Reading mutations in a nanobody against a DUF86 protein

The target is a bacterial DUF86 domain-containing protein: MFRDKSSLIDILNSCESIERFIRNKSKNDFYNDEMMQEAVIRKIEIIGEASNRVSEDLKNRFPDFPWKKMRAMRNIMIHMYDELELDIVWETANNDIPLLRNRMKEIIPLVEE

The starting binder is a nanobody, numbered sequentially rather than by an antibody scheme: EVQLVESGGGLVQPGGSLTLSCAASGFSIDDYIVAWYRQAPGKKRELVAGVTIFGPPFYMDSVKGRFTISRDNAKNSVYLQMNSLRAEDTAVYYCAAGDIVEDGKSYWGQGTLVTVSS

Modelled complex:
């Protein structure tokens, strides 16, 4: 039995970490900072792992939320030391993560322990 | 059994247009992050355009305003509309789809050649 709320909180915390890591950074800053790259990718991996732990019951309660796409993000980035994948990581961190954070803030209060 | 098949490549003059298609079979394209890559001779493969989960489509700087990515879930396909083509856009274009499930699991098409030449 999974604890759905704690999994969602892991997603939220990881989103907030990513936003903190890239705050006031450009795409070029990201390309030139391997430590920032590794930190962002690790948090995206945690998001993927946590989304996999969410129960089917909870997923069915929020069917408009893209649960499968959340899990798919990592595979496009599987070759993270390949320059081709860094663009995807940056765009995910910069454009998707704020939206995901907001959605988690809406969902988490609706979930019972 | 998962397959991605690109089509629509060809020879076009500078300033011309092409529409690339990527048809998926064996899975629903809506369940995946999808992107177009290209590789010119002697160069590294580079991301051209993609679709994020929540945000708008994204593009590399050199194609912004000229290329448009779109998804048609009813046809299980992704498209890349390429306008105002330049010689530097000459490359093999690949469609890619991936998920976060297991190590190394991403799906790539065979590629379709786009040649921009006067």
């Amino acid at each position: 039995m999974f604890r759905d709320k704690s999994s969602l909180i892991d997603i939220l915390n990881s989103c907030e970490s990513i936003e903190r890591f890239i705050r006031n950074k450009s795409k070029n800053d990201f390309y030139n900072d391997e430590m920032m790259q590794e930190a962002v990718i690790r948090k995206i991996e945690i998001i993927g792992e946590a989304s996999n732990r969410v129960s089917e019951d909870l997923k069915n309660r929020f069917p408009d939320f893209p649960w499968k796409k959340m899990r798919a993000m990592r595979n496009i980035m599987i070759h993270m030391y390949d320059e081709l994948e860094l663009d995807i990581v940056w765009e995910t961190a910069n454009n998707d993560i704020p939206l995901l954070r907001n959605r988690m803030k809406e969902i988490i209060p609706l979930v019972e322990e | 059994e998962v397959q991605l098949v690109e089509s629509g490549g060809g020879l076009v003059q500078p300033g011309g247009s092409l529409t690339l298609s990527c048809a998926a079979s064996g899975f629903s394209i809506d369940d995946y992050i999808v992107a177009w890559y290209r590789q010119a001779p002697g160069k590294k493969r580079e991301l051209v355009a993609g679709v994020t989960i929540f945000g708008p489509p994204f593009y590399m700087d050199s194609v912004k305003g000229r290329f448009t990515i779109s998804r048609d879930n009813a046809k299980n396909s992704v498209y890349l509309q390429m306008n105002s083509l330049r010689a530097e856009d000459t490359a093999v274009y690949y469609c890619a789809a991936g998920d976060i499930v297991e190590d190394g699991k991403s799906y790539w098409g065979q590629g379709t050649l786009v040649t921009v030449s006067s």

Every structure and outcome here reflects how a predictive model sees the interface, and none is a laboratory measurement.

The first variant combines Ile33Phe in the binder's CDR1 loop with Phe54Tyr in CDR2, and it performs on a par with the starting sequence in silico. The binder shifts, and position 33 moves from target Ile76 to Ile88. Tyr54 loses target Met70 but keeps the other contacts of Phe54, including Pro66, Leu99 and Leu100, so the pair seems to preserve comparable nonpolar packing. The starting design remains the parent sequence, the best so far, on which the next variant is built.

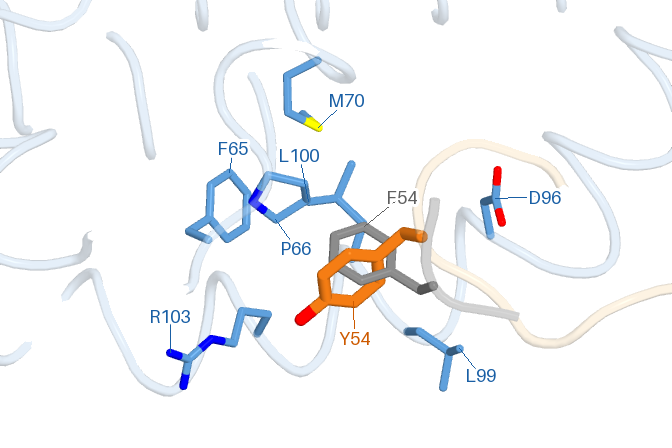
Phe54Tyr near target Pro66, Met70, Leu99 and Leu100, with the old side chain gray, the new one orange and target residues blue. Throughout, dashed lines are the polar contacts of just the one model drawn; the text counts only contacts that most of the models share.

Phe54Ser makes the nanobody far less likely to bind, by the model. Phe54 lies against target Phe65, Pro66, Met70, Asp96, Leu99 and Leu100, whereas the serine variant cannot be placed reliably on the target. A small polar side chain probably cannot cover this largely hydrophobic patch as an aromatic ring does.

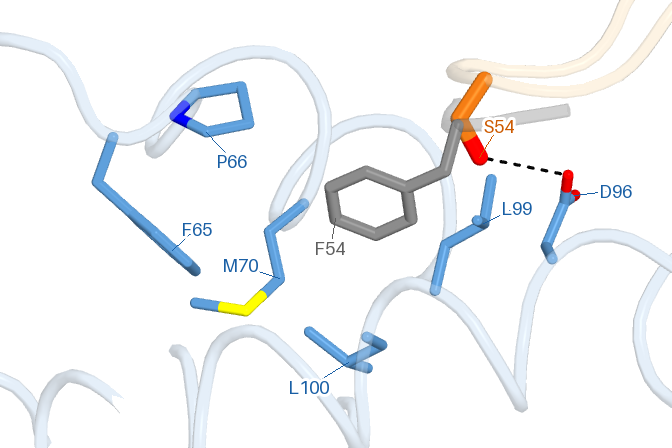
Phe54Ser, shown with target Phe65, Pro66, Met70, Leu99 and Leu100.

With Ile33Val, the nanobody matches the parent sequence in silico. The pose shifts, but valine still rests against target Ile76. The extra carbon of isoleucine appears dispensable, though removing it brings no gain and Ile33 stays.

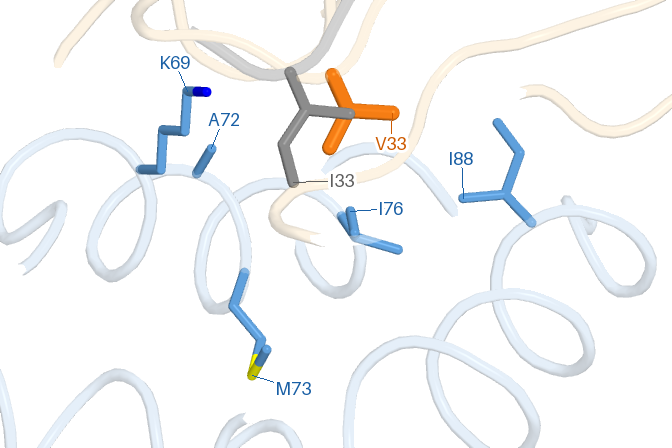
Ile33Val beside target Met73, Ile76 and Ile88.

Ile53Ala, in CDR2, underperforms in silico. Alanine keeps the contact with target Lys69 and the backbone hydrogen bond to Asp96, but no longer reaches Met73. The binder also moves, separating its Leu47 from target Ile88. A single methyl group seems too short to pack fully here.

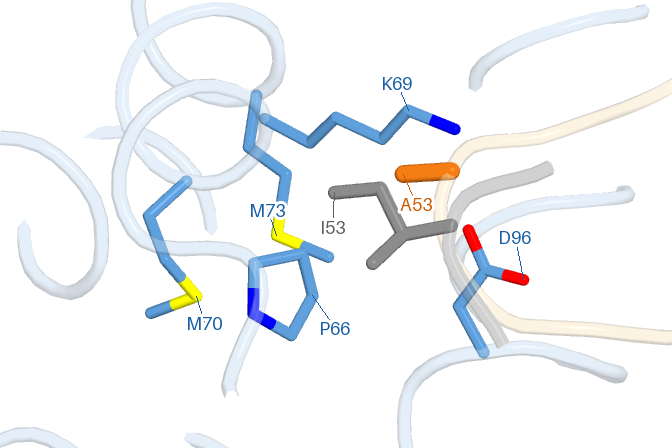
Ile53Ala with target Lys69, Met73 and Asp96.

At the same position, Ile53Lys underperforms by a wide margin in silico. No dependable pose emerges, so there are no new contacts to inspect. Lysine has length to spare, but it would plausibly bring a positive charge against target Met73 and close to the like-charged Lys69.

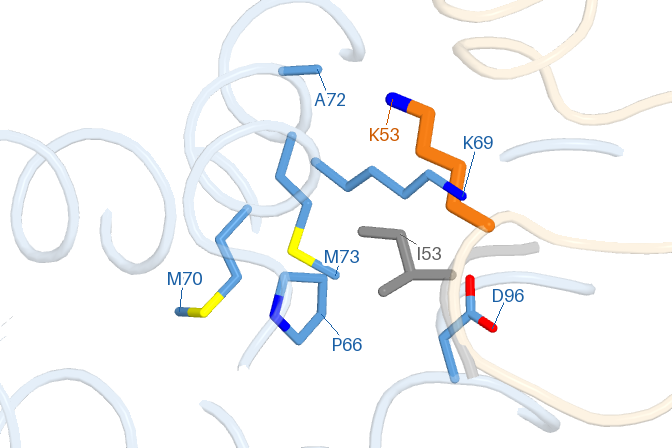
Ile53Lys near target Lys69, Ala72, Met73 and Asp96.

The CDR2 mutation Gly55Leu leaves the nanobody much less likely to bind, by the model. The glycine backbone hydrogen-bonds to target Asp96, and with leucine the model finds no convincing arrangement of the complex. Glycine takes little room and allows unusual backbone angles, and the loop may depend on either property.

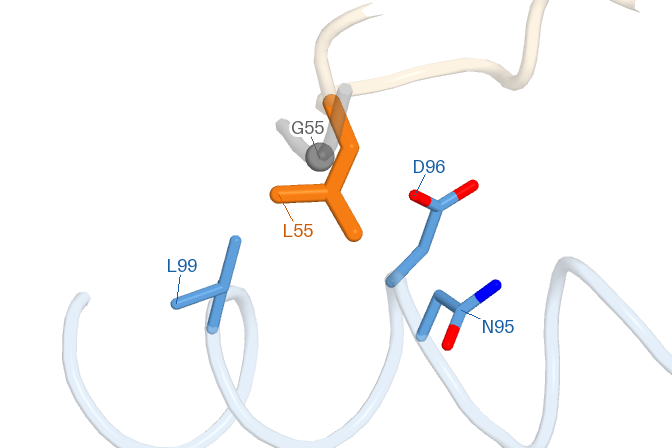
Gly55Leu alongside target Asn95, Asp96 and Leu99.

Ile53Asp greatly underperforms in silico. Where isoleucine lies against target Lys69 and Met73, aspartate yields no trustworthy pose, although its charge could in principle complement Lys69. Since both charges fare worse than alanine, this site appears to need a nonpolar side chain.

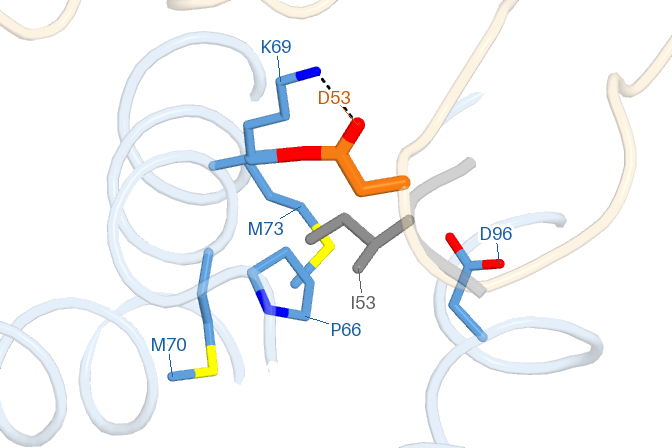
Ile53Asp with target Lys69, Met70, Met73 and Asp96.

In CDR3, Asp99Tyr is about as likely to bind as the parent sequence, by the model. Aspartate only grazes target Ala72 and Asn75, while tyrosine settles against Ile76 and Ile88 in a shifted pose. The added packing brings no net benefit, perhaps because the rearrangement offsets it, and Asp99 is retained.

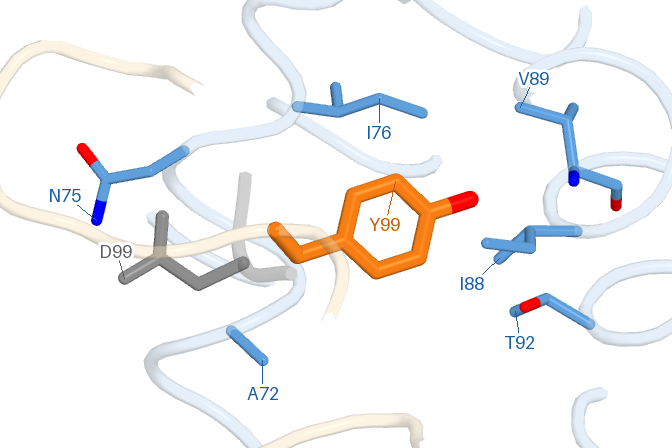
Asp99Tyr near target Asn75, Ile76 and Ile88, with the old binder laid onto the new pose.

Pairing Ile53Leu in CDR2 with Val101Asp in CDR3 gives a variant that outperforms the parent sequence in silico. Leu53 preserves the packing against target Lys69 and Met73 and the bond to Asp96, and adds a backbone hydrogen bond to Lys69. Val101 brushes target Arg71 and Asn75, while Asp101 has no lasting partner.

In the binder's framework, Tyr37, Arg45 and Met60 gain contacts with target Met80, Tyr81 and Asp87, respectively, although binder Leu47 and Thr52 lose some packing. The nanobody may sit better overall, but neither mutation can be credited alone. Both enter the parent sequence.

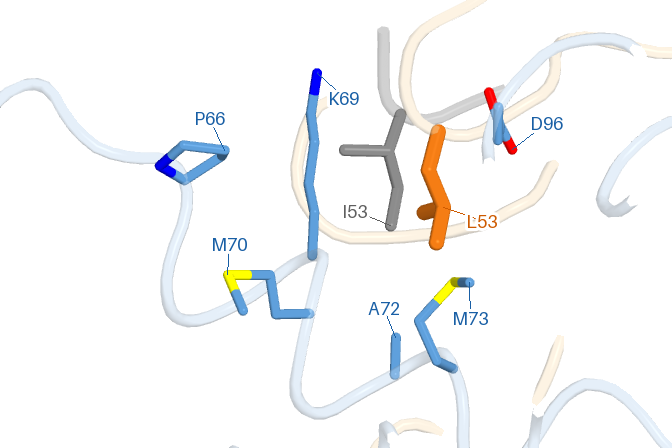
Ile53Leu among target Lys69, Ala72, Met73 and Asp96.

Ile100Lys, in CDR3, makes no appreciable difference in silico and is not kept. Isoleucine skims target Arg71 and Asn75, and lysine forms a backbone hydrogen bond to Asn75. An extra hydrogen bond need not help, since polar groups give up bonds to water to form it.

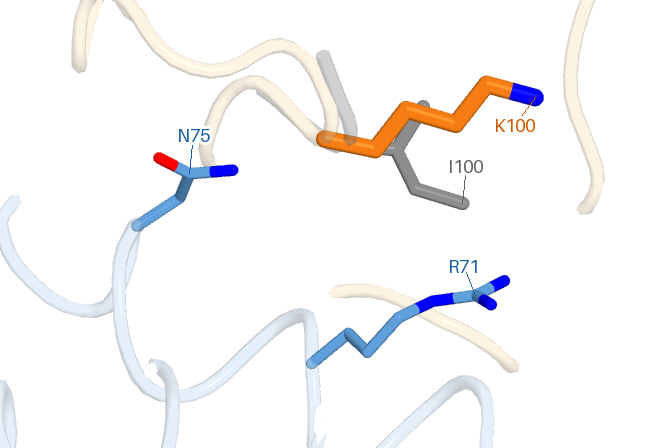
Ile100Lys next to target Arg71 and Asn75.

A variant carrying Phe54Tyr and Asp99Ser is far less likely to bind, by the model. Tyr54 stays against target Pro66, Leu99 and Leu100 but loses packing with Lys69 and Asp96. Ser99 lacks the backbone hydrogen bond that Asp99 now makes to target Asn75. The pose shifts, undoing the recently gained contacts of binder Arg45, Leu53 and Met60. Tyr54 is tolerated in the first variant, which casts suspicion on Ser99, but the backgrounds differ and the cause remains open.

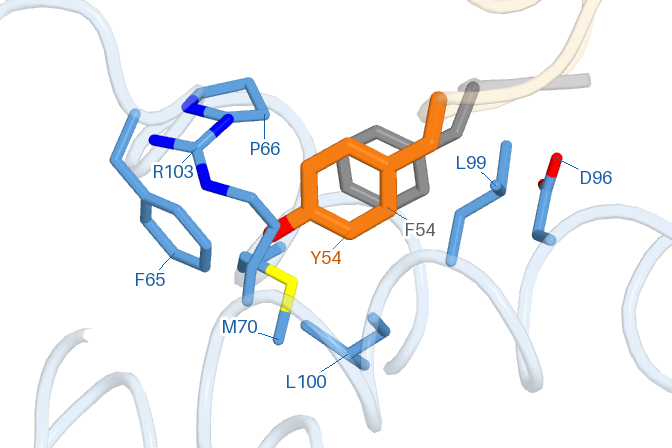
Phe54Tyr with target Pro66, Asp96, Leu99 and Leu100.

Asp30Tyr, in CDR1, underperforms in silico. A salt bridge to target Lys69 gives way to a glancing contact, and binder Asp31 loses its own bridge to target Lys68. Framework packing against target Met80 and Tyr81 also disappears. Negative charge in this loop probably suits the two adjacent lysines better than a neutral ring does.

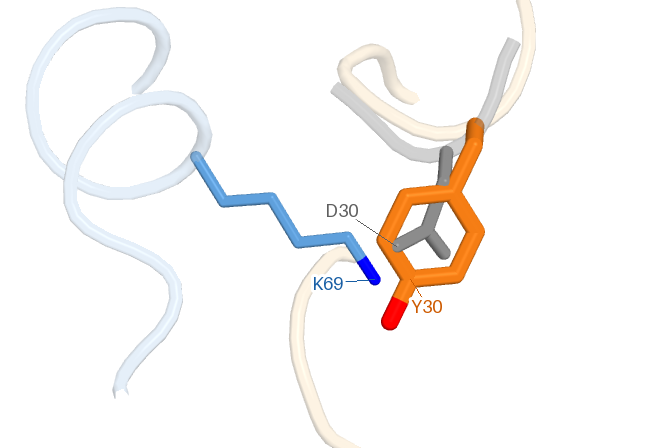
Asp30Tyr beside target Lys69.

Together, the CDR3 mutations Glu102Arg and Ser106Leu make binding less likely, by the model. Reversing the charge at 102 removes a salt bridge to target Arg74 and leaves only a faint contact with Asn75. Position 106 moves from the edge of target Ile78 and His79 to lie against Glu85, while the shifted framework loses packing with Met80 and Tyr81. Either mutation could be responsible.

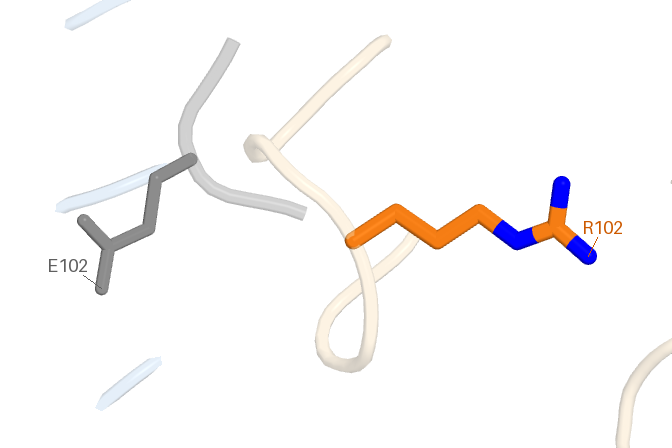
Glu102Arg, with the old binder laid onto the new pose and no target residue close enough to draw.

Ser106Leu on its own also underperforms in silico. Leucine only brushes target His79 and Tyr81, while binder Arg45 loses its packing against Tyr81 and binder Leu53 its hydrogen bond to target Lys69. The larger side chain may disturb how the nanobody sits, and it could account for the preceding result without the charge reversal.

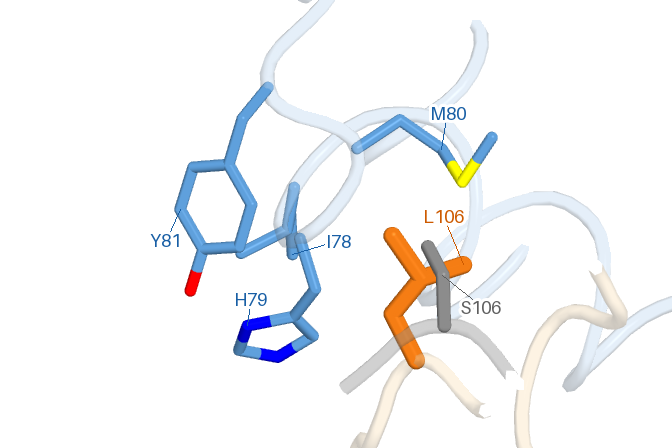
Ser106Leu near target Ile78, His79, Met80 and Tyr81.

Combining Gly55Asp with Ser106Met produces a variant that underperforms severely in silico. Binder positions 54 and 55 both lose their backbone hydrogen bonds to target Asp96, and Met106 finds no stable contact. In the altered pose, binder Asp99 gains a salt bridge to target Arg71, which is not enough to compensate. Crowding at 55 or repulsion from target Asp96 is plausible, though Met106 may contribute.

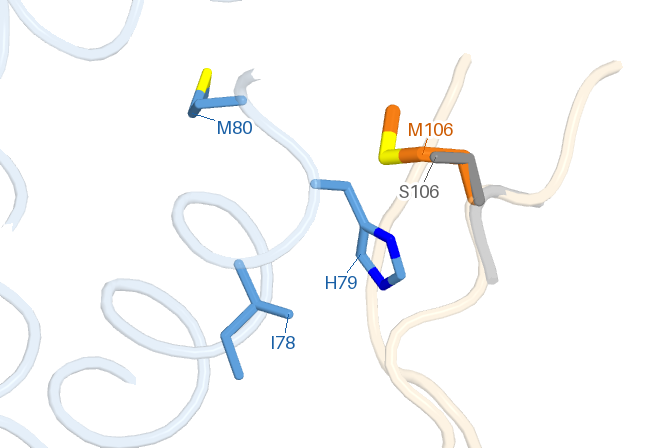
Ser106Met with target Ile78, His79 and Met80.

Pro56Asn, in CDR2, is more likely to bind, by the model, and joins the parent sequence. Proline scarcely reaches target Asn95, whereas asparagine packs against it and hydrogen-bonds to Asp96. Binder Thr52 regains its packing with that aspartate, although Gly55 loses its bond to it and Arg45 its packing with target Tyr81. An amide seems well suited to this polar spot. The result also suggests that any need for Gly55 concerns size or flexibility more than its hydrogen bond.

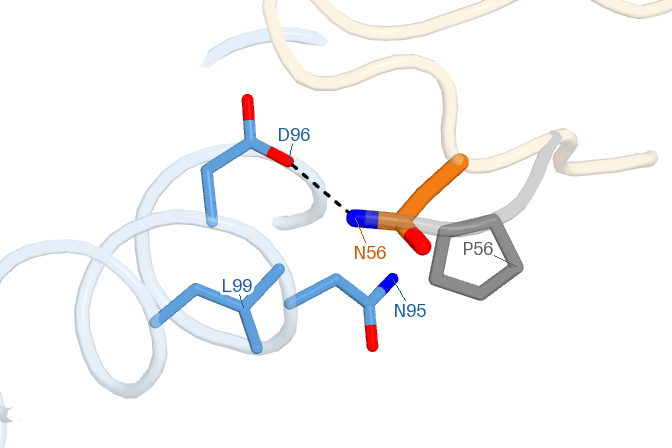
Pro56Asn alongside target Asn95, Asp96 and Leu99.

Asp31Asn in CDR1, together with Ser106Leu, underperforms the new parent sequence in silico. The pose shifts, and neutral Asn31 still lies against target Lys68 but cannot form the salt bridge. Leu106 loses serine's light contact with target His79. Because Ser106Leu is unfavorable alone in the earlier parent sequence, the cost of the lost charge is uncertain.

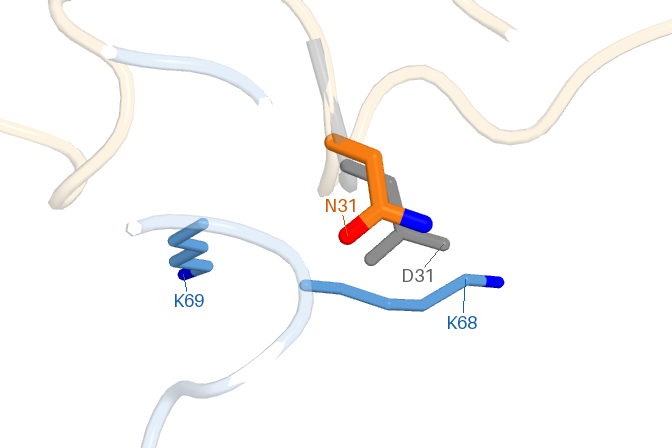
Asp31Asn beside target Lys68 and Lys69.

With Ile100Ser in CDR3, the nanobody outperforms the parent sequence in silico, and the mutation is carried forward. Isoleucine has no persistent contact in this background, and serine only grazes target Asn75, so local contacts do not explain the gain. Elsewhere, binder Arg45 recovers its packing against target Tyr81 and adds a backbone hydrogen bond to it, which suggests an indirect effect.

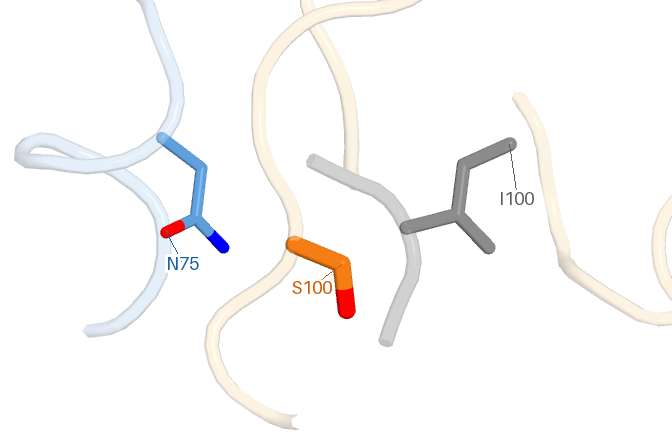
Ile100Ser next to target Asn75.

Gly98Thr, also in CDR3, makes the nanobody less likely to bind, by the model. Glycine lies just within reach of target Asn75, Met77 and Ile78, while threonine skims His79 in a shifted pose. Binder Ser100 gains a backbone hydrogen bond to target Asn75, but binder Tyr37 loses its packing against target Ile78, Met80 and Glu85. The branched side chain may push the framework out of position.

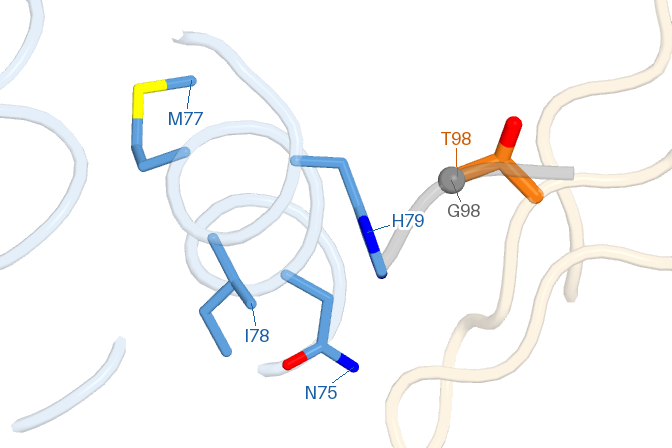
Gly98Thr with target Asn75, Met77, Ile78 and His79.

The best design carries Ile53Leu, Pro56Asn, Ile100Ser and Val101Asp, has a confidently predicted interface, and far outperforms the starting sequence in silico.

Its sequence is: EVQLVESGGGLVQPGGSLTLSCAASGFSIDDYIVAWYRQAPGKKRELVAGVTLFGNPFYMDSVKGRFTISRDNAKNSVYLQMNSLRAEDTAVYYCAAGDSDEDGKSYWGQGTLVTVSS

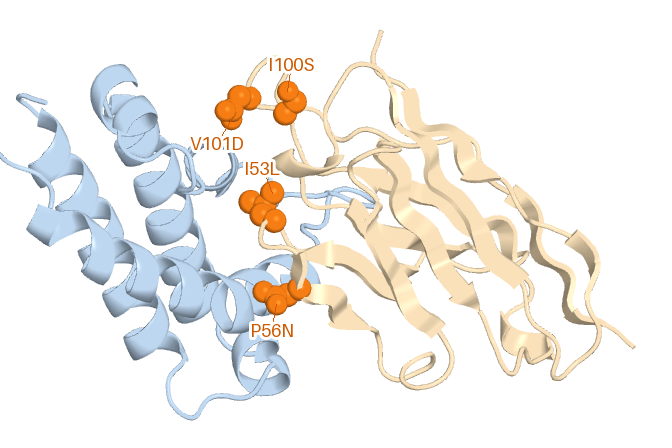
The final complex, with the target pale blue, the binder pale orange and the side chains that differ from the start as orange spheres.

Against this target, the predictions favor a CDR2 that combines hydrophobic packing with hydrogen bonds to target Asp96. That means a sizeable aliphatic residue at binder position 53 against target Met73, and an aromatic ring at 54 against target Pro66, Leu99 and Leu100. Glycine is preferred at 55, and asparagine at 56 beside target Asn95. In CDR1, the predictions favor aspartate at 30 facing target Lys69, with weaker evidence for aspartate at 31, while 33 tolerates several nonpolar side chains.

The favored design also uses its framework, with Tyr37 against target Ile78, Met80 and Glu85, and Arg45 against target Met80 and Tyr81. Small CDR3 residues, namely Gly98, Ser100 and Ser106, appear to support that fit, and the backbone of binder Asp99 pairs with those of target Asn75 and Met77. The predictions argue against a charged or very short side chain at binder position 53, a small polar one at 54, trading the acid at 30 for a ring, and added bulk at 55, 98 or 106.